# Designing a nanobody against a bacterial CoA-binding domain-containing protein

The target is a CoA-binding domain-containing protein from bacteria, possibly a single domain of it.

Target sequence: MSNIARILQDSRIIAIVGMSDKPERASHEVADYLLRHGYRVLPVNPALAGRDVLGQRAYATLTQAAAAVAPARIDIVDCFRKPADILPIAEEAIAVKAGCLWLQLDVINEEAAQLARAAGLDVVMDHCTKIEHRKLAVAA

Starting nanobody, numbered sequentially along the chain: EVQLVESGGGLVQAGGSLRLFCAASGFIPGKKMAAWLRQAPGKRREWVALILPTGIISYADSVKDRFTISRDNAKNTVSLQMNSLKPEDTAIYFCARRDSKNKLLWGQGTQVTVSS

Computed backbone of the complex, before any changes:
Amino acid sequence: MSNIARILQDSRIIAIVGMSDKPERASHEVADYLLRHGYRVLPVNPALAGRDVLGQRAYATLTQAAAAVAPARIDIVDCFRKPADILPIAEEAIAVKAGCLWLQLDVINEEAAQLARAAGLDVVMDHCTKIEHRKLAVAA
Amino acid sequence: EVQLVESGGGLVQAGGSLRLFCAASGFIPGKKMAAWLRQAPGKRREWVALILPTGIISYADSVKDRFTISRDNAKNTVSLQMNSLKPEDTAIYFCARRDSKNKLLWGQGTQVTVSS
């Protein structure tokens, strides 16, 4: 079983960093998909903080989202941000002891990946959580 | 190019204490991330402690309540106070920081050996 498959199967709480409130945006579509498939989704975007998106309370920061689910952890930090923005997100994911740093399609940051792996997080880059989850449903 | 130099390592008996220091050779804005990692023989480099730019501090569970990270912006240094040391804490300890251009910098490491 692939590392990606194990991560998705073992995860329950996913934070969407770079969440959009616009239905046509990838982060919104992926969040909707994950909610429909039994994941708890925590939208993270300072611009949306305090509002509900897809019925979920949005948080300004990953730290605030982590506090809201404590003592449970965030299993996947699912990043819809450009590569230049990833290192600060990785640092915050480490600080909240998340399970995995997940960078969406076309998002690669080797510095952030090395730091997160050194902190014991799983790292996935350049993959879509929705696409990879659908592969598991077909294989079952 | 800014360089990081760790110091304060050495040999210490179990139950003892050490204080590690990380000095930068050039300017690092005081709010930049600071971290300590370690690598024991035959093991992967692992996380120890972090200060975020926001001032939030986090520790690995294995060192919580025994280690304290601090940052002295006036001296441009980061330190790690290590108390109640155990043989399992034996490792090379590395400082990590971001420079003024947000590049991740690593030090060369300082050896900490805890004898039983």
């Amino acid at each position: 079983m692939s590392n990606i498959a194990r991560i998705l199967q073992d995860s329950r709480i996913i934070a969407i960093v770079g969440m959009s409130d616009k239905p046509e945006r990838a982060s919104h579509e992926v969040a909707d998909y994950l909610l429909r498939h039994g994941y708890r989704v925590l939208p993270v975007n300072p611009a949306l903080a305090g509002r509900d998106v897809l019925g979920q309370r949005a948080y300004a920061t990953l730290t605030q989202a982590a506090a809201a689910v404590a003592p449970a952890r965030i299993d996947i930090v699912d990043c819809f941000r450009k590569p230049a923005d990833i290192l600060p997100i990785a640092e915050e994911a480490i600080a909240v002891k998340a399970g995995c740093l997940w960078l969406q399609l076309d998002v690669i940051n080797e510095e952030a990946a090395q730091l997160a792996r050194a902190a014991g997080l799983d790292v996935v880059m350049d993959h879509c959580t929705k696409i990879e989850h659908r592969k598991l449903a077909v294989a079952a | 190019e800014v360089q990081l130099v760790e110091s304060g390592g050495g040999l210490v008996q179990a139950g003892g204490s050490l204080r590690l220091f990380c000095a930068a050779s050039g300017f690092i804005p005081g709010k930049k991330m600071a971290a300590w990692l370690r690598q024991a023989p035959g093991k992967r480099r692992e996380w120890v402690a972090l200060i975020l730019p926001t001032g939030i501090i986090s520790y690995a569970d294995s060192v919580k309540d025994r280690f304290t990270i601090s940052r002295d912006n006036a001296k441009n240094t980061v330190s790690l106070q290590m108390n109640s040391l155990k043989p399992e804490d034996t490792a090379i300890y590395f400082c990590a920081r971001r420079d003024s251009k947000n590049k991740l910098l690593w030090g060369q490491g300082t050896q900490v050996t805890v004898s039983s």

All structures and outcomes here are predictions from a structural model, plausible but untested by experiment.

## 1. L52E

What happens when Leu52, a binder CDR2 residue resting against Glu91, Glu92 and Ala95 of a target helix, becomes glutamate?

Predicted affinity falls far below that of the starting design, which remains the incumbent, the best design so far. The model cannot place the mutant reliably. The likely trouble is that the swap removes a hydrophobic contact and brings a negative charge up to two target glutamates.

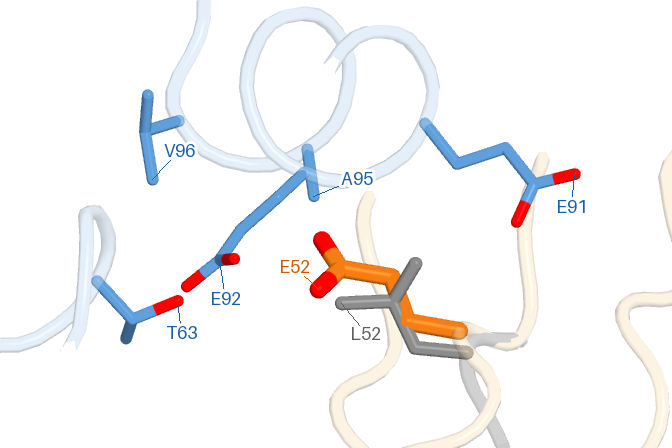
L52E laid onto the earlier pose near target Glu91, Glu92 and Ala95, with the old side chain gray, the new one orange and target residues blue. In every panel, a dashed line is a polar contact in that particular model; some don't hold up in repeat predictions, and the text doesn't count them.

## 2. L52V, K103P, L104R

In the binder's CDR3, Lys103 grazes target Glu111 and Leu104 lies against target Leu115. How does the design fare with proline and arginine there, plus valine for Leu52?

It scores far below the incumbent, with no dependable binding mode. Valine may be too short, proline may bend the loop, and arginine is a poor partner for leucine, but their effects cannot be separated.

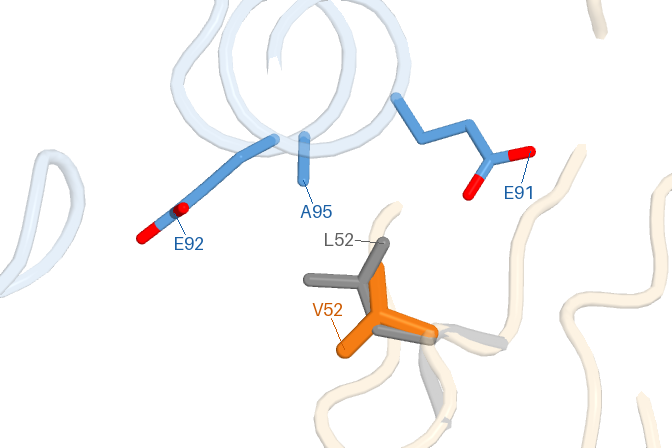
L52V laid onto the earlier pose, with target Glu91, Glu92 and Ala95.

## 3. L52F, I56V, L104S

The binder's Ile56, in CDR2, touches target Thr63. What follows from trimming it to valine while Leu52, on the target helix, becomes phenylalanine and Leu104, on target Leu115, becomes serine?

Predicted affinity falls steeply, and the mutant's position is uncertain. The ring could crowd the helix, while the two smaller side chains offer less hydrophobic surface. Any of the three might contribute.

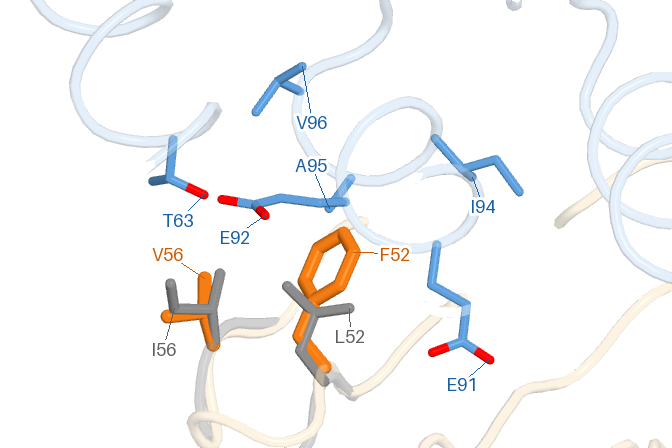
L52F and I56V laid onto the earlier pose, with target Thr63, Glu91, Glu92 and Ala95.

## 4. L50A, S58N, Y59N

In the binder's CDR2, Leu50 covers target Ile94 and Ala95, Ser58 touches Ala95 and hydrogen-bonds to its backbone, and the backbone of Tyr59 bonds to target Lys97. What do an alanine and two asparagines do here?

The mutant scores far below the incumbent and has no convincing docked arrangement. Alanine could leave a gap over Ile94, and asparagine may not reproduce serine's bond, though neither is tested alone.

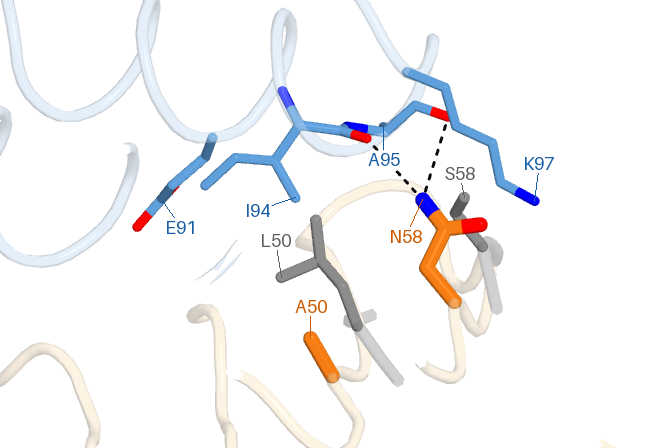
S58N and L50A, with target Glu91, Ile94, Ala95 and Lys97.

## 5. S58Q

Glutamine, like serine, can donate a hydrogen bond. How does it compare with the binder's Ser58, which bonds to the backbone of target Ala95?

Predicted affinity falls sharply, and no reliable complex emerges. Serine holds its hydroxyl close to its own main chain, whereas glutamine's amide lies much farther out. The site probably has room only for a short side chain.

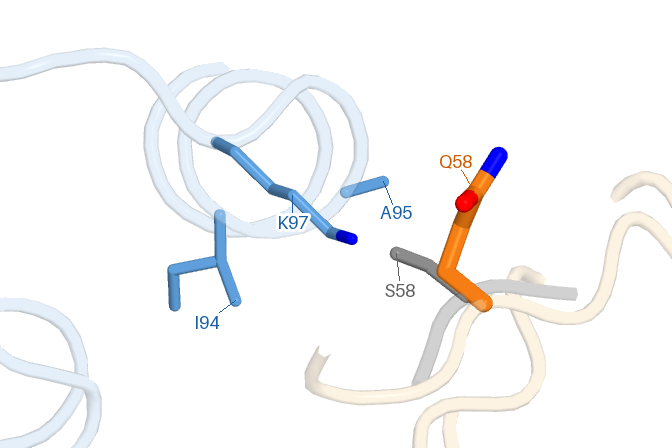
S58Q, with target Ile94, Ala95 and Lys97.

## 6. R98K

Arg98, in the binder's CDR3, lies against target Leu87 and forms a salt bridge with target Glu91. What is the effect of lysine, which has the same charge?

This mutant scores far below the incumbent, without a trustworthy placement. Charge alone appears insufficient. Arginine reaches farther, and its flat guanidinium group can offer a carboxylate paired hydrogen bonds that lysine cannot match.

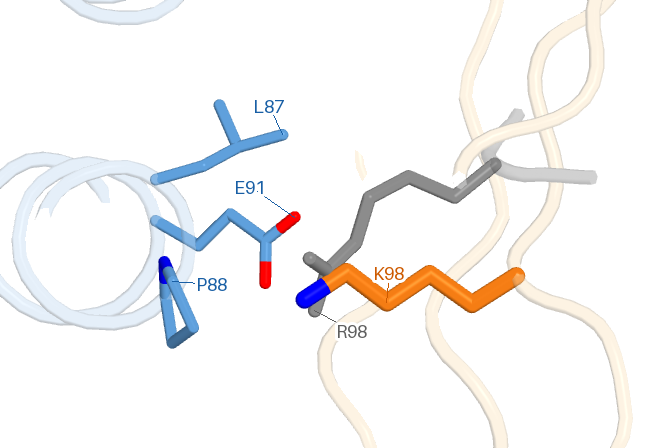
R98K, with target Leu87, Pro88 and Glu91.

## 7. L52Y, S58L, R98H

The binder's Leu52, Ser58 and Arg98 meet target Glu91, Ala95 and their helical neighbors. How do tyrosine, leucine and histidine perform in their places?

There is a large fall in predicted affinity, and the model finds no clear way to dock the mutant. Tyrosine adds bulk, leucine lacks serine's hydroxyl, and histidine is short and mostly uncharged. Each is a plausible cause.

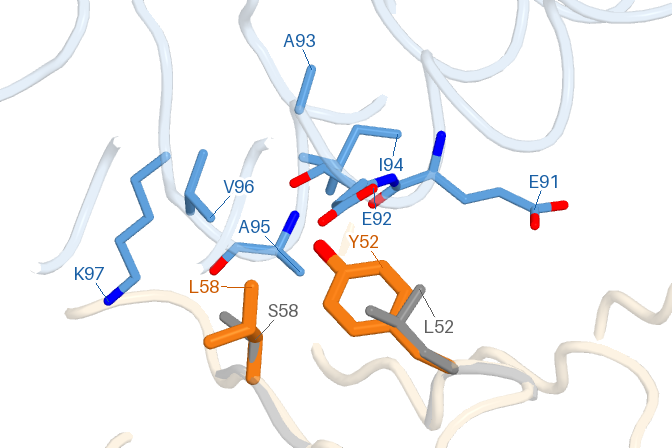
L52Y and S58L laid onto the earlier pose, with target Glu91, Glu92, Ile94, Ala95 and Lys97.

## 8. K31D, K32L, N102S

The binder's Lys31 and Lys32, in CDR1, make no lasting contact with the target, and Asn102, in CDR3, just brushes target Leu87. What comes of swapping them for aspartate, leucine and serine?

Predicted affinity rises greatly, and the mutant becomes the incumbent, carrying all three swaps forward. Asp31 and Leu32 still make no lasting contact, while Ser102 lightly touches target Ala84, Leu87 and Glu111. The binder's Leu104 gains contact with Leu87, and its Leu50 loses contact with target Ala95.

These small shifts do not clearly explain so large a gain. The loops may settle more favorably, or the lower positive charge may help, but no single swap can take the credit.

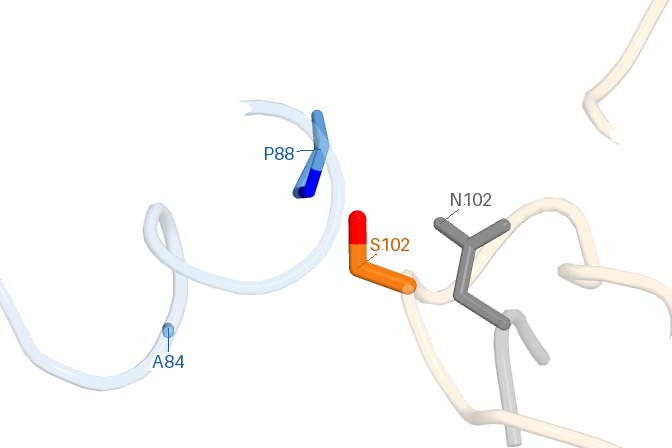
N102S, with target Ala84 and Pro88.

## 9. I57A

Ile57 sits in the binder's CDR2, next to Ser58, and has no persistent target contact. What does shortening it to alanine do?

The mutant scores above the incumbent and replaces it, so I57A is carried forward too. Ala57 has no persistent contact either, but the binder's Leu50 regains target Ala95 while its Ile56 leaves target Thr63. The benefit is probably indirect, perhaps a small adjustment in how CDR2 sits.

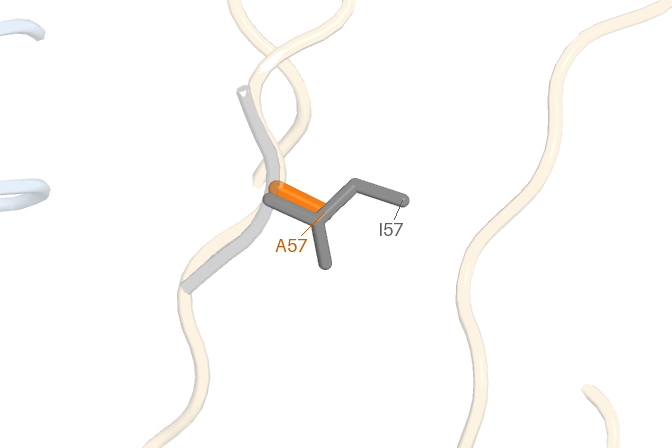
I57A, with no target residue close enough to be drawn.

## 10. L52P

In the new incumbent, Leu52 still rests on target Glu91, Glu92 and Ala95. How does proline fare there?

Predicted affinity falls a long way, and the complex cannot be modelled with confidence. Proline is nonpolar, but its ring curls back onto the backbone. It probably lacks leucine's reach and may also distort CDR2.

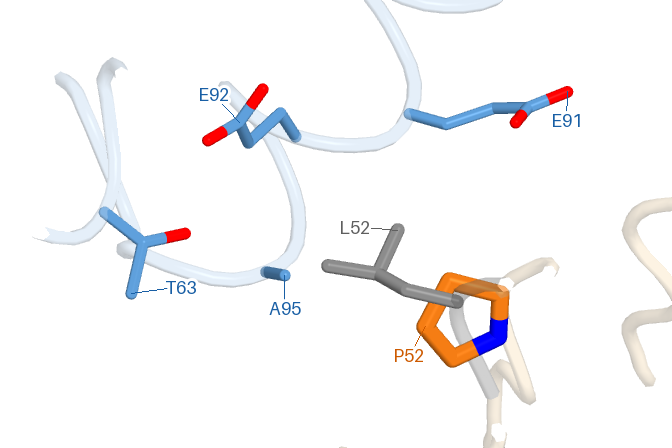
L52P, with target Thr63, Glu91, Glu92 and Ala95.

## 11. L50H, S58I, K103N

The binder's Leu50 covers target Ile94 and Ala95, Ser58 bonds to that alanine's backbone, and Lys103 skims target Leu87 and Glu111. What happens with histidine, isoleucine and asparagine, respectively?

The result scores far below the incumbent, and its docking is unresolved. Histidine brings polarity to a hydrophobic patch, and isoleucine has no hydroxyl for the bond. The loss cannot be assigned to one swap.

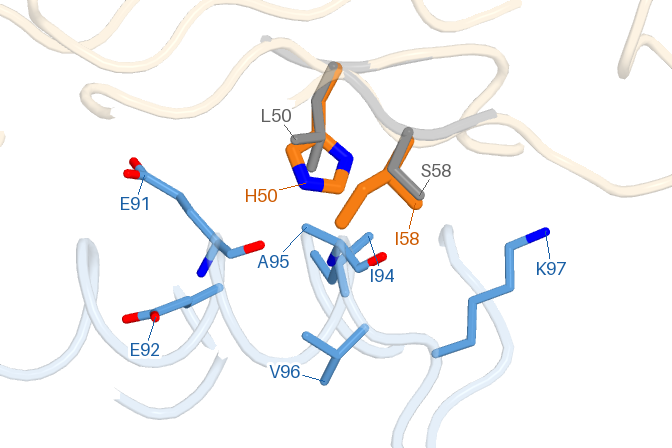
S58I and L50H laid onto the earlier pose, with target Glu91, Ile94, Ala95 and Lys97.

## 12. R98V

The incumbent's Arg98 runs along target Leu87, Pro88 and Glu91, keeping its salt bridge to the glutamate. How does a small hydrophobic valine compare?

Predicted affinity falls heavily, with no credible placement on the target. Valine has neither the length nor the charge to pair with Glu91. Taken with the lysine result, this suggests that arginine's shape and charge both matter.

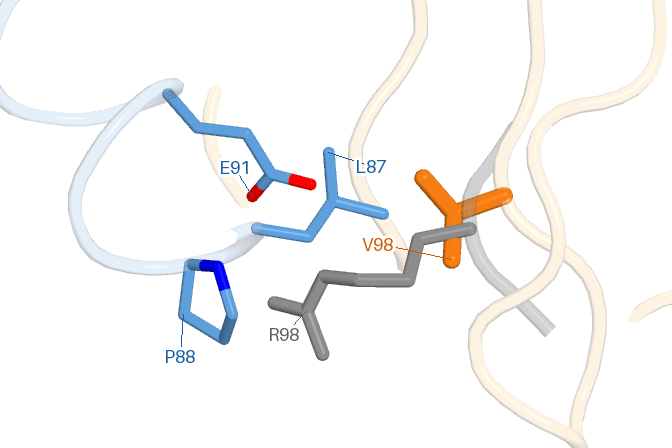
R98V, with target Leu87, Pro88 and Glu91.

## 13. S58I, Y59E, L104V

The incumbent's Leu104 contacts target Leu87, Glu111 and Leu115, and its backbone hydrogen-bonds to Glu111. What if it becomes valine, while Ser58 and Tyr59, bonded to target Ala95 and Lys97, become isoleucine and glutamate?

The mutant scores far below the incumbent and yields no reliable structure of the complex. Losing Ser58 might be enough, since every mutant without it has fared poorly. Valine's shorter reach or the added charge could also contribute.

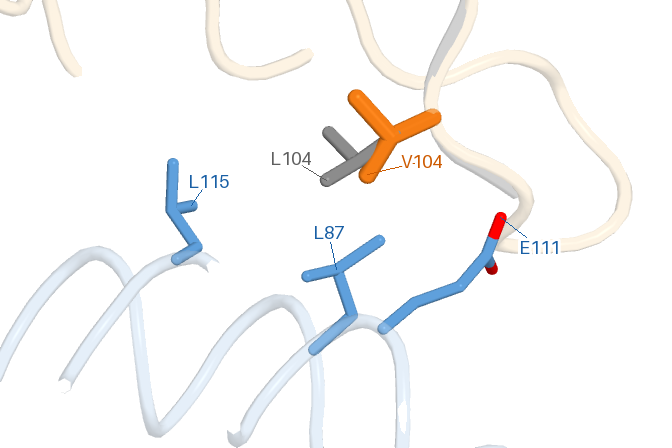
L104V laid onto the earlier pose, with target Leu87, Glu111 and Leu115.

## 14. Y59V

The binder's Tyr59 hydrogen-bonds through its backbone to Lys97, in a target loop. What does valine do here as the only swap?

Predicted affinity is about unchanged, and the incumbent stays. Val59 makes the same bond. Because that bond belongs to the main chain, the aromatic ring appears dispensable.

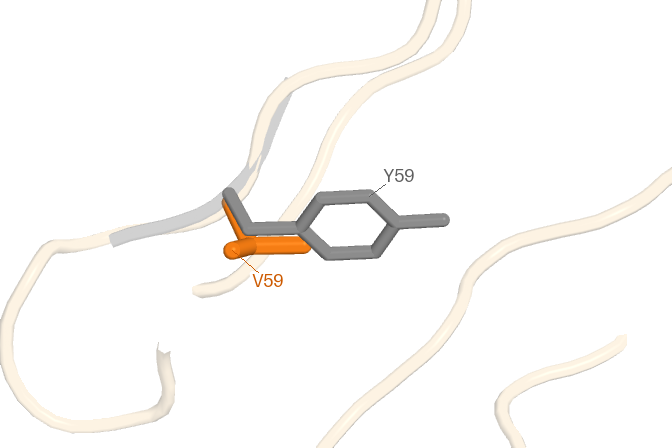
Y59V, with no target residue close enough to be drawn.

## 15. L52G

What follows when glycine replaces the binder's Leu52, removing the side chain that lies on target Glu91, Glu92 and Ala95?

Predicted affinity falls far below the incumbent's. Gly52 keeps no steady hold on the target. The binder's Leu50 also loses its contact with Ala95, and Ser58 loses its hydrogen bond to that residue. Leucine therefore seems both to supply contact surface and to keep its CDR2 neighbors seated.

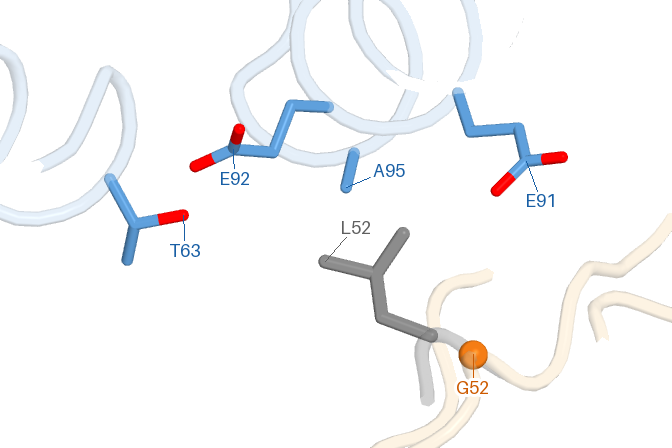
L52G, with target Thr63, Glu91, Glu92 and Ala95.

## 16. Y59F

Phenylalanine is tyrosine without the hydroxyl. How does it serve at binder position 59, whose backbone bonds to target Lys97?

It scores about level with the incumbent, which is retained. The backbone bond persists, and the hydroxyl seems to add little. The binder's Leu50 loses contact with target Ala95 at no evident cost, so that particular contact may be minor.

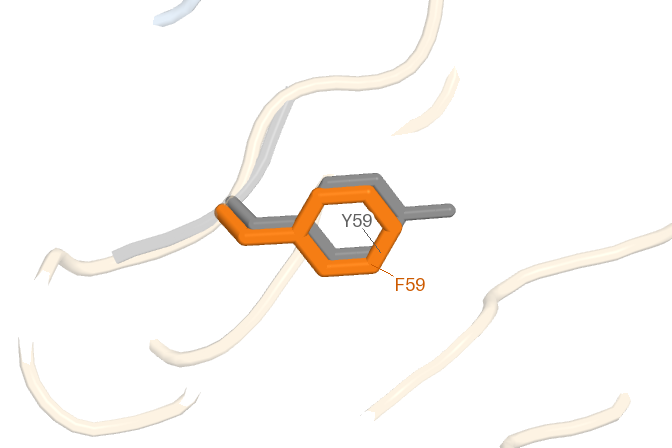
Y59F, with no target residue close enough to be drawn.

## 17. Y59W

What is the effect of a larger ring, tryptophan, in place of the binder's Tyr59 with its backbone bond to target Lys97?

Again predicted affinity holds roughly steady, and the incumbent remains. Trp59 preserves the bond. With valine, phenylalanine and tryptophan all tolerated, this side chain probably points away from the target.

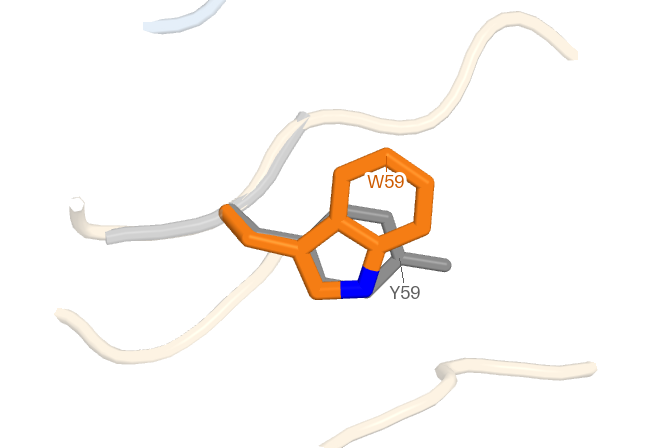
Y59W, with no target residue close enough to be drawn.

## 18. M33R, Y59D, L104V

Met33, in the binder's CDR1, lies against target Glu91. What happens when it becomes arginine, while Tyr59, bonded to target Lys97, becomes aspartate and Leu104, on target Leu87, Glu111 and Leu115, becomes valine?

The mutant scores far below the incumbent, and its binding mode is uncertain. Arginine could in principle pair with Glu91, but it might crowd the binder's Arg98, which already does so. Valine may shrink the CDR3 contact, and aspartate is untested alone, so the cause stays open.

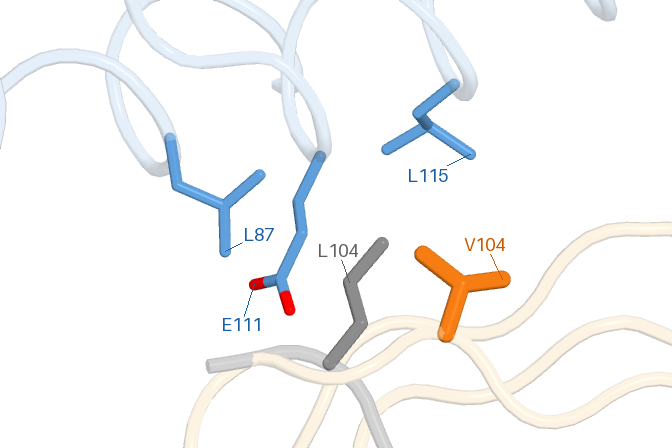
L104V, with target Leu87, Glu111 and Leu115.

## The best design

The best design is mutant 9, which carries K31D, K32L, I57A and N102S. Its predicted affinity is far above that of the start, and its interface is modelled with confidence.

Final sequence: EVQLVESGGGLVQAGGSLRLFCAASGFIPGDLMAAWLRQAPGKRREWVALILPTGIASYADSVKDRFTISRDNAKNTVSLQMNSLKPEDTAIYFCARRDSKSKLLWGQGTQVTVSS

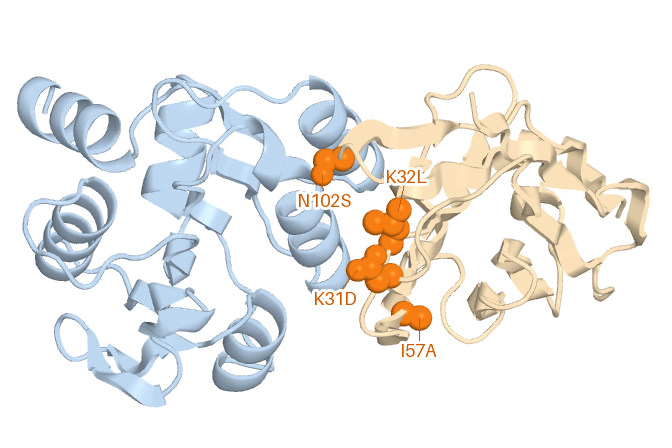
The final complex, with the target pale blue, the binder pale orange and the side chains that differ from the start as orange spheres.

## What this target wants from a binder

The predictions favor three CDR side chains on the target's helical stretch from Leu87 to Ala95. These are a leucine at binder position 52 over Glu91, Glu92 and Ala95, a small serine at 58 bonding to the Ala95 backbone, and an arginine at 98 pairing with Glu91. Every single swap at these positions brings a large predicted loss.

Hydrophobic binder residues surround them. Met33 meets target Glu91, Leu50 covers Ile94 and Ala95, and Leu104 spans Leu87, Glu111 and Leu115. These look worth keeping, although they are changed only alongside other residues.

The binder's framework also takes part, untested by any swap. Leu37 touches target Leu115, Trp47 lies on Ile94 and Ala119 with a backbone bond to Ala118, and Asp61 forms a salt bridge with Lys97. Binder position 59 contributes its backbone and accepts several hydrophobic or aromatic side chains, while polar replacements appear only in poorly scoring combinations.

The predictions argue against an acid or a much smaller residue at binder position 52, a longer side chain at 58, and even the conservative lysine at 98. They favor leaving the central contacts intact and varying nearby loop positions that touch the target lightly or not at all, as with Asp31, Leu32 and Ser102 together, and Ala57.